Interviewer: The target is a bacterial MoaD/ThiS family protein: MNIDVKLIGLFQTGRFKQEDRDYPFGTKVQDVFDDLCLPQQHFGAVLIEGVHAASDTVLVEGDRLVLLPFVDGG
The starting antibody Fv, numbered sequentially along each chain, is: VH: QVQLQQPGTDLVKPGASVKLSCKASGYISDDVWYHWVKQRPGQGLEWIGNILLDVAFVNQNEKFKNKATLTVDKSSSTAYMHLSSLTSEDSAVYYCAIRGEDINYWGQGTTLTVSS VL: DIVMTQSQKFMSTSVGDRVSVTCKASQNVNEYVAWYQQKPGQSPKALIYSASTRYSGVPDRFTGSGSGTDFTLTISDVQSEDLTEYFCEQSINQTSTFGGGTKLEIK

Structure prediction before any mutation:
């Protein structure tokens, strides 16, 4: 299953800004977060196809996933 | 350096709507937030909300939930704030600011006057 | 909603003095406090972020301190141009609230 993943702000450091990635069918947003070793304390918001989604949302083929950190101080 | 360009004044009638603009000059990264701040004459600063240039993600003061709508045009590095159902309470200076890592730039503000 | 309280609306001081402007948050905001200066008819100018870090170009006489709920902007060796208005701002939890402002006046 191919997912377009975009990372915002501090999530990009040591990783990427935007990348197509392959995941098994049944993969959830939280699984992608964990796979990328993103800091859980900074889990902020999720967009799928530009619409707010929950961390337990199951991804489907071709989803455009955006992961936003919790933004303090600015 | 980046400068934020806001129209100096706007005069509107009660009940109308207005769209205020804030254009960044020069290069800016798309991972910056545009902030909007209201200041009534002789009064303090009131945060309205912000919007991320990259994906138009909005955080907003609940007080302004039904008053202000924030948008961006990523290609022109321009933020917009739409104010609806205007009353005299909306007469104020409206500032935009860009905040990101190590930056805090303010526009000169738009003076909005709501009068008949 | 987090309320930022600047309990003194006006403070009197003299050129050359040391003055402290205080700001109290209604709940813990960690170090996510900024300080702004605003002269009449001008946009705010950022002085301090993260409670104690000066923005580039801000004179050393401006010092920020505090964490949690109690924050202070200290101006040492007050200059005549410093006799204007100061606001604190908290930005924890992706939203922001300003204090009501403190005007420094000549004694």
């Amino acid at each position: 299953m191919n997912i377009d993943v975009k990372l915002i702000g501090l999530f990009q450091t040591g990783r990427f800004k935007q990348e197509d990635r392959d995941y098994p069918f049944g993969t959830k947003v939280q699984d992608v977060f964990d796979d990328l070793c993103l800091p859980q304390q900074h889990f902020g918001a999720v967009l799928i196809e530009g619409v707010h989604a929950a961390s337990d949302t199951v991804l489907v083929e071709g989803d455009r996933l955006v992961l936003l950190p919790f933004v303090d101080g600015g | 350096q980046v400068q934020l360009q806001q129209p100096g004044t706007d005069l509107v009638k009660p009940g109308a709507s207005v769209k205020l603009s804030c254009k960044a000059s020069g290069y800016i990264s798309d991972d910056v937030w545009y902030h909007w701040v209201k200041q009534r004459p002789g009064q303090g600063l009131e945060w309205i909300g912000n919007i991320l240039l990259d994906v138009a993600f909005v955080n907003q003061n609940e007080k302004f939930k039904n008053k202000a709508t924030l948008t961006v045009d990523k290609s022109s590095s321009t933020a917009y704030m739409h104010l609806s159902s205007l009353t005299s309470e909306d007469s104020a200076v409206y500032y935009c600011a860009i905040r990101g890592e190590d930056i805090n730039y303010w526009g000169q503000g738009t003076t909005l006057t709501v009068s008949s | 909603d987090i309320v930022m309280t600047q309990s003194q609306k006006f403070m009197s001081t003299s050129v050359g003095d040391r003055v402290s402007v205080t700001c109290k948050a209604s709940q813990n905001v960690n170090e996510y406090v900024a300080w702004y200066q605003q002269k009449p008819g001008q946009s705010p100018k950022a002085l301090i972020y993260s409670a104690s870090t000066r923005y580039s170009g801000v004179p050393d006489r401006f010092t920020g301190s505090g964490s949690g709920t109690d924050f202070t902007l200290t101006i040492s060796d007050v200059q005549s141009e410093d006799l204007t208005e100061y606001f604190c701002e908290q930005s924890i939890n992706q939203t922001s609230t300003f204090g009501g402002g403190t005007k420094l006046e000549i004694k």

Designer: All structures and binding effects here are computed, not measured.

Interviewer: Is VH Asp30 to Glu with VL Gln94 to Ala bad news for binding?

Designer: Yes, the prediction is worse. In CDR-H1, Glu30 keeps the salt bridge to target Lys17. In CDR-L3, Ala94 still touches target Phe70 but loses glutamine's packing and hydrogen bond with target Val71, which may be the cost.

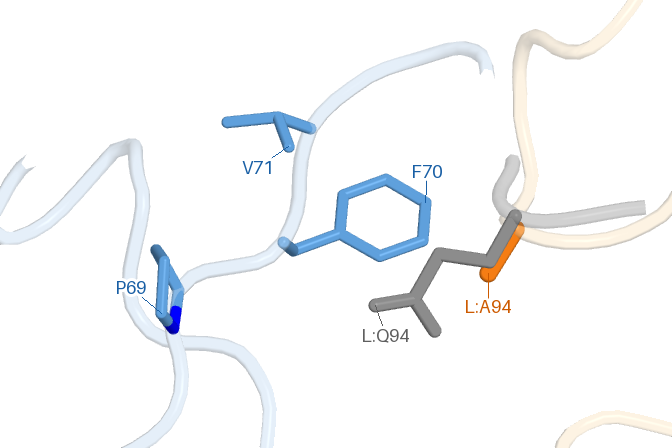
VL Gln94 to Ala near target Phe70 and Val71, with the old side chain gray, the new orange and the target blue. Throughout, dashed lines are the polar contacts of just the one model drawn; some don't hold up in repeat predictions, and the text doesn't count them.

Interviewer: Explain what VH Asp54 to Trp with VL Ile92 to Leu does.

Designer: It impairs predicted binding. Trp54 in CDR-H2 lies against target Lys6, Ile8, Lys17 and Gln18 but gives up the salt bridge to Lys6. Leu92 loses a marginal contact with target Asp72. Near those lysines, charge may matter more than bulk.

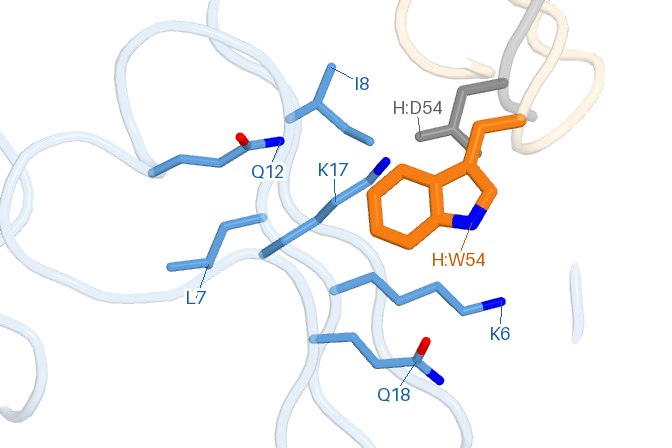
VH Asp54 to Trp near target Lys6, Ile8, Lys17 and Gln18.

Interviewer: Do VH Asp30 to Val, Trp33 to Phe, His35 to Leu and Phe57 to Trp together improve or worsen binding?

Designer: They worsen it in the model. Phe33 gains contact with target Val71, but Val30 loses the salt bridge, Leu35 loses the hydrogen bond to target Gly74, and Trp57 no longer touches target Leu47 or His52. Any of these could contribute.

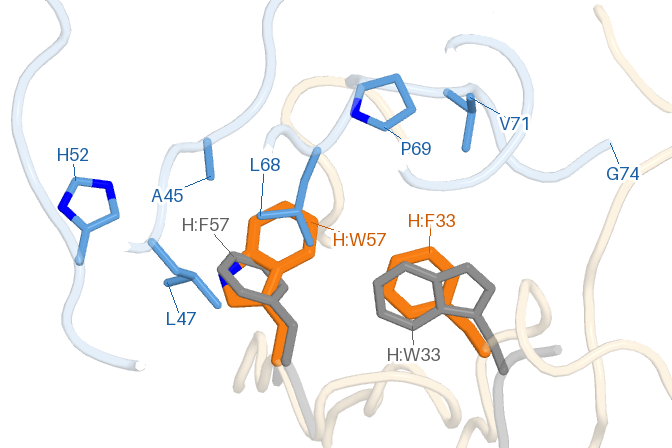
VH Phe57 to Trp and Trp33 to Phe near target Ala45, Leu47, His52, Leu68 and Val71.

Interviewer: What would you expect from VL Tyr32 to Asp with VL Asn93 to Asp?

Designer: Probably weaker binding. Tyr32 rests on target Asp72 and Gly73, while Asn93 touches target Phe70 and hydrogen-bonds to Asp72. Neither aspartate holds a contact, plausibly because the target's acidic tail repels them.

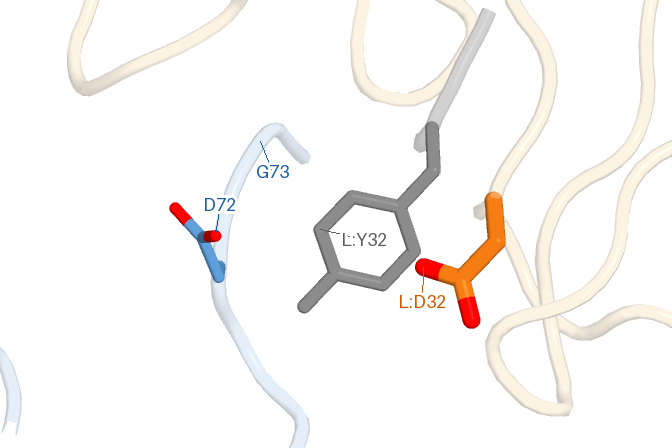
VL Tyr32 to Asp near target Asp72 and Gly73.

Interviewer: Is it bad news to combine VH Gly100 to Leu, VH Glu101 to Leu, VL Asn93 to Met and VL Gln94 to Phe?

Designer: No, it's predicted to be good news, and this becomes the parent sequence. The binder shifts position. Previously unengaged, the two CDR-H3 sites now reach the target's tail: Leu100 lightly, Leu101 by packing against Val71 and pairing backbones with Asp72. Met93 only grazes the target, while Phe94 trades Val71 for target Gly44, Ala45 and Gly74, keeping Phe70. Nonpolar side chains seem to suit this surface, though no single edit can take the credit.

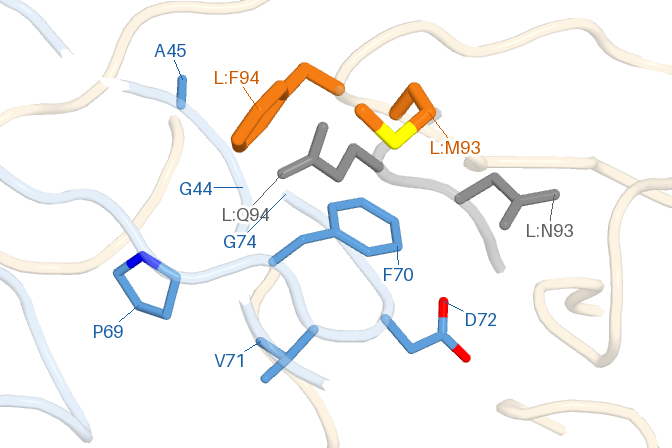
VL Gln94 to Phe and Asn93 to Met near target Gly44, Ala45, Phe70 and Gly74.

Interviewer: Explain the effect of VH Asp30 to Asn, VH Leu52 to Phe, VH Arg99 to Tyr and VL Val33 to Ala.

Designer: They greatly impair predicted binding, and the binder moves. Phe52 keeps leucine's contacts with target Ile8 and Leu68, and Ala33 loses only a faint one. Asn30 and Tyr99 drop the salt bridges to target Lys17 and Asp72, the likelier cause.

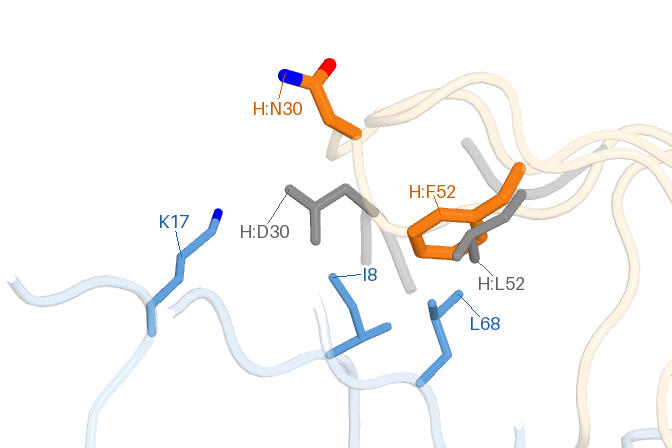
VH Leu52 to Phe and Asp30 to Asn near target Ile8, Lys17 and Leu68.

Interviewer: Does VL Tyr49 to Lys improve or worsen binding?

Designer: It worsens the prediction. This framework residue merely brushes the target either way, but VH Arg99 loses its salt bridge, VH His35 its hydrogen bond and VH Leu101 its packing. The tyrosine may support its neighbors.

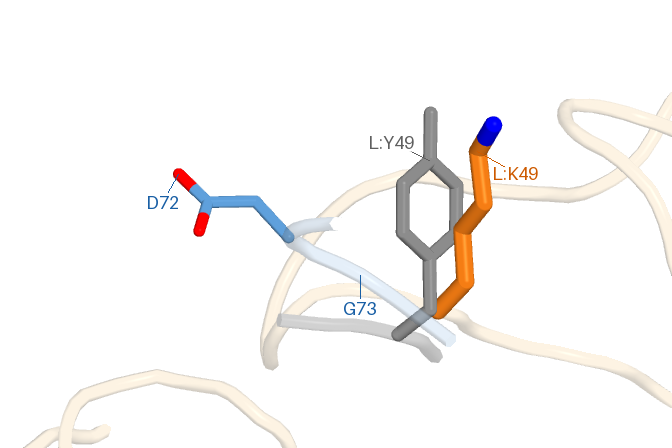
VL Tyr49 to Lys near target Asp72 and Gly73.

Interviewer: What would you expect VH Val55 to Ile to do, if anything?

Designer: Probably nothing, so the parent sequence stays. The longer CDR-H2 side chain keeps target Lys6 and adds target Leu68, but neighboring residues lose contacts, perhaps cancelling the gain.

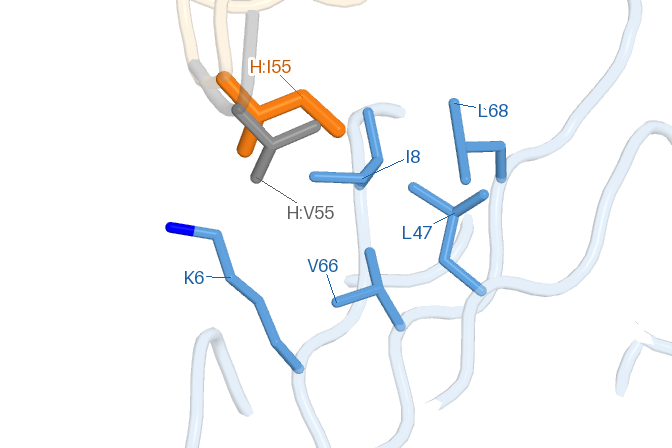
VH Val55 to Ile near target Lys6 and Leu68.

Interviewer: Is VH Trp33 to Tyr with VH Val55 to Ile bad news?

Designer: No, the model favors it, and both edits enter the parent sequence. Since Ile55 alone looks neutral, Tyr33 or the pairing probably helps. The contacts don't show why: these positions still touch target Gly74 and Lys6, respectively.

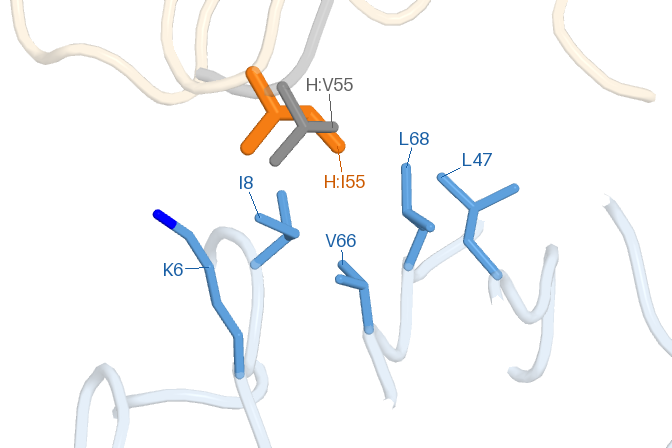
VH Val55 to Ile near target Lys6, Ile8 and Leu68.

Interviewer: Explain what VH Asp54 to Trp with VL Phe94 to Ser does.

Designer: It severely impairs predicted binding, leaving no reliable placement on the target. In the parent sequence, Asp54 bridges target Lys6 and Lys17, and Phe94 covers a broad nonpolar patch. Tryptophan lacks the charge and serine the ring, so two anchors probably go at once.

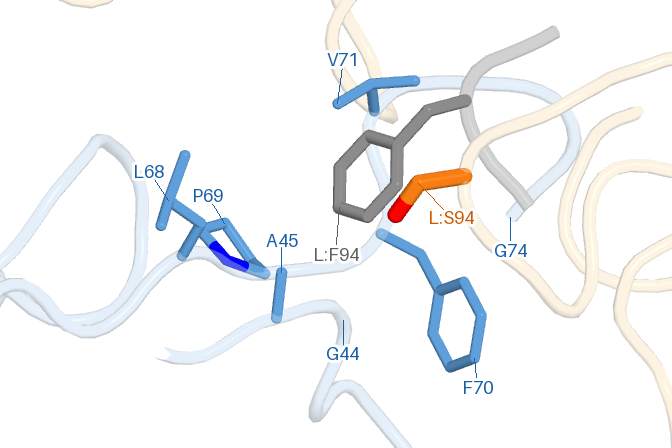
VL Phe94 to Ser near target Gly44, Ala45, Pro69, Phe70 and Gly74.

Interviewer: Does VL Tyr49 to His improve or worsen binding?

Designer: Neither; it looks neutral in the model and isn't kept. Histidine skims target Asp72 as tyrosine does, while VL Tyr32 gains a hydrogen bond and VL Ser50 loses one. A flat ring may supply support that lysine cannot.

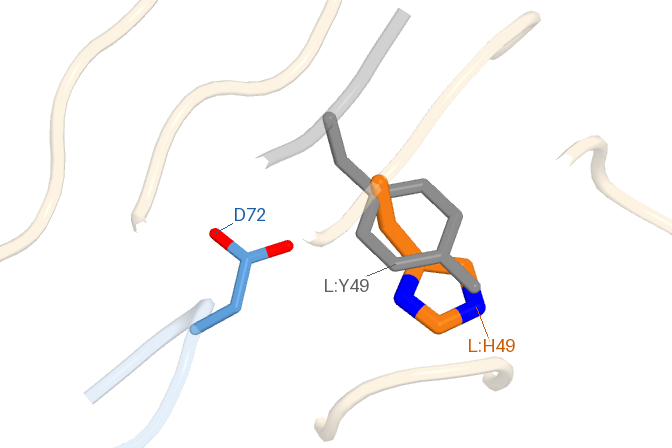
VL Tyr49 to His near target Asp72.

Interviewer: What would you expect from VH Arg99 to Lys?

Designer: Probably weaker binding. Despite keeping the charge, lysine loses the salt bridge to target Asp72 and hardly reaches target Gly73. VH Leu101 also leaves target Val71. Arginine's reach and broad, flat tip seem to matter.

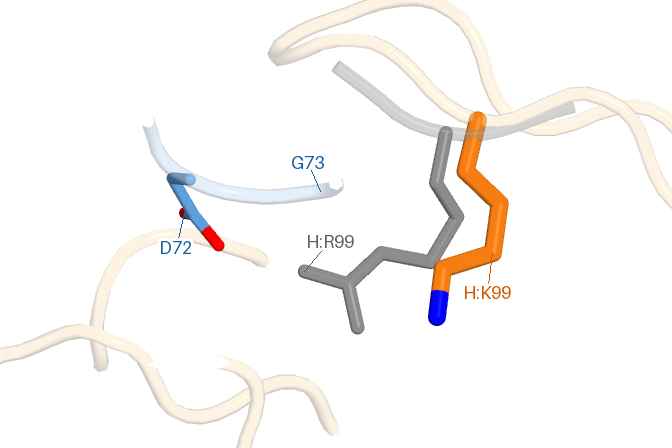
VH Arg99 to Lys near target Asp72 and Gly73.

Interviewer: Is VL Glu31 to Asp bad news?

Designer: No, predicted binding improves, making this the parent sequence. Neither side chain steadily touches the target, but VL Tyr32 gains a hydrogen bond to target Phe70's backbone, and VL Phe94 pairs backbones with target Gly74. The effect is presumably indirect, perhaps through the shape of CDR-L1.

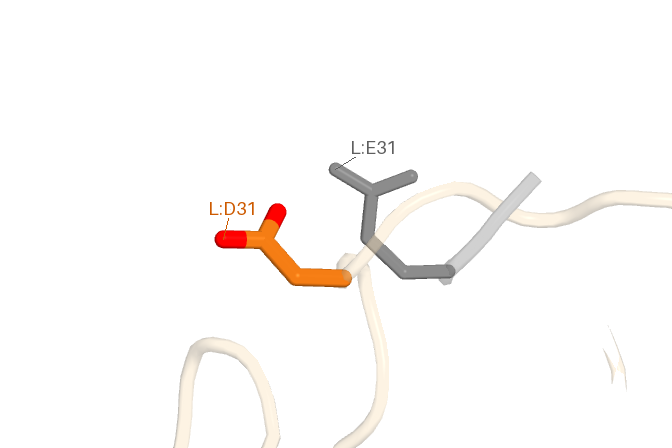
VL Glu31 to Asp, with no target residue close enough to draw.

Interviewer: Explain what VL Tyr49 to Asn with VL Phe94 to Met does.

Designer: It sharply impairs predicted binding. Asn49 gains a hydrogen bond to target Asp72, but VH Arg99 loses its salt bridge there. Met94 keeps only target Ala45 and Phe70 from phenylalanine's broad footprint. Losing either ring could contribute.

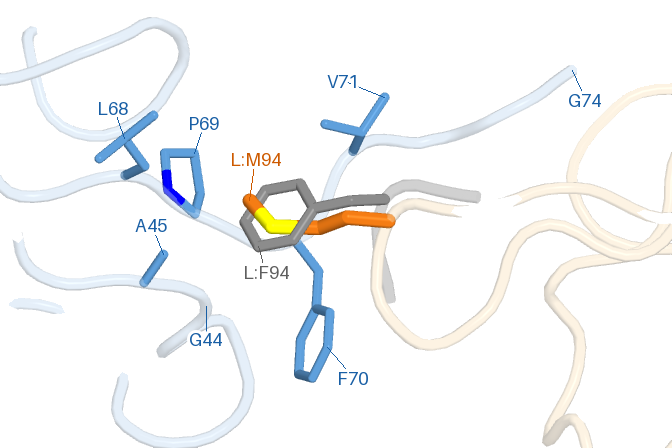
VL Phe94 to Met near target Gly44, Ala45, Leu68, Pro69, Phe70 and Gly74.

Interviewer: Does VL Val33 to Pro with VL Phe94 to Met improve or worsen binding?

Designer: It makes the prediction far worse. Met94 holds only target Gly44 and Phe70. Pro33 loses a faint contact with target Asp72 and may distort CDR-L1, since VL Tyr32 loses its hydrogen bond. Methionine seems a poor substitute for the ring, though it never appears alone.

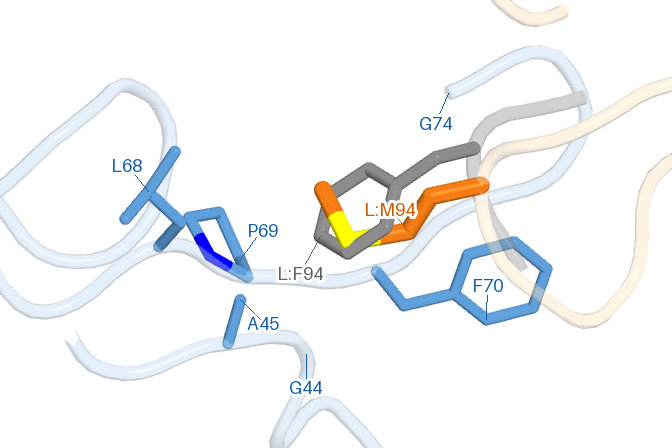
VL Phe94 to Met near target Gly44, Ala45, Phe70 and Gly74.

Interviewer: What would you expect VH Leu101 to Val to do?

Designer: Probably nothing, and leucine stays. Valine loses the packing against target Val71 but keeps the backbone hydrogen bond to target Asp72, suggesting that the backbone matters more here.

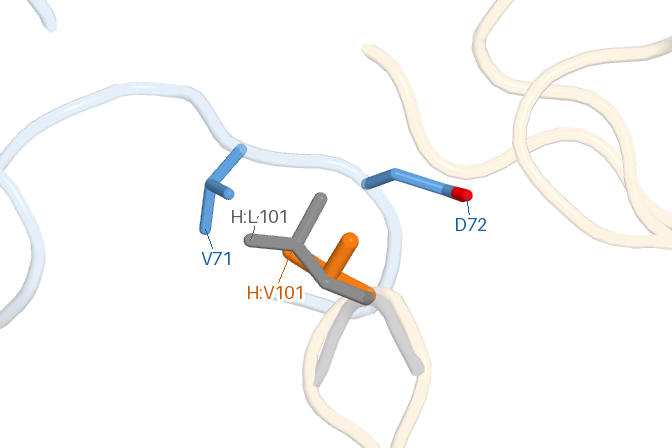
VH Leu101 to Val near target Val71 and Asp72.

Interviewer: Which design is best overall?

Designer: The one carrying VH Tyr33, Ile55, Leu100 and Leu101 with VL Asp31, Met93 and Phe94. Its modelled interface is confident, and its predicted binding is far better than the start's: VH: QVQLQQPGTDLVKPGASVKLSCKASGYISDDVYYHWVKQRPGQGLEWIGNILLDIAFVNQNEKFKNKATLTVDKSSSTAYMHLSSLTSEDSAVYYCAIRLLDINYWGQGTTLTVSS VL: DIVMTQSQKFMSTSVGDRVSVTCKASQNVNDYVAWYQQKPGQSPKALIYSASTRYSGVPDRFTGSGSGTDFTLTISDVQSEDLTEYFCEQSIMFTSTFGGGTKLEIK

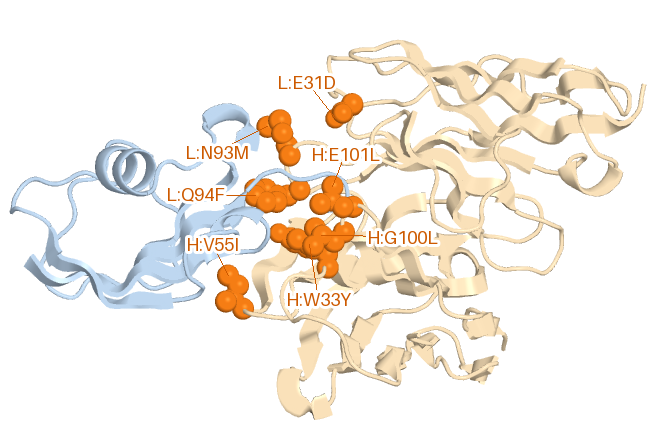
The final complex, with the target pale blue, the binder pale orange and side chains that differ from the start as orange spheres.

Interviewer: What does this target want from a binder?

Designer: The predictions favor a close grip on its tail, Phe70 to Gly74. That means phenylalanine at VL 94, which also covers target Gly44, Ala45, Leu68 and Pro69, and arginine at VH 99 for target Asp72. Nonpolar residues at VH 100 and 101, tyrosines at VH 33 and VL 32, and hydrogen bonds from VH His35, VL Ser50 and VL Ser91 complete that grip. Away from the tail, they favor acids at VH 30 and 54 facing target Lys17 and Lys6, with VH Leu52 and Phe57 on the nonpolar strand residues. Aspartate at VL 31 and a ring at VL 49 seem to help indirectly.

They disfavor designs that give up those salt bridges, put acids at VL 32 and 93 beside target Asp72, or replace the ring at VL 94 with something smaller or more flexible.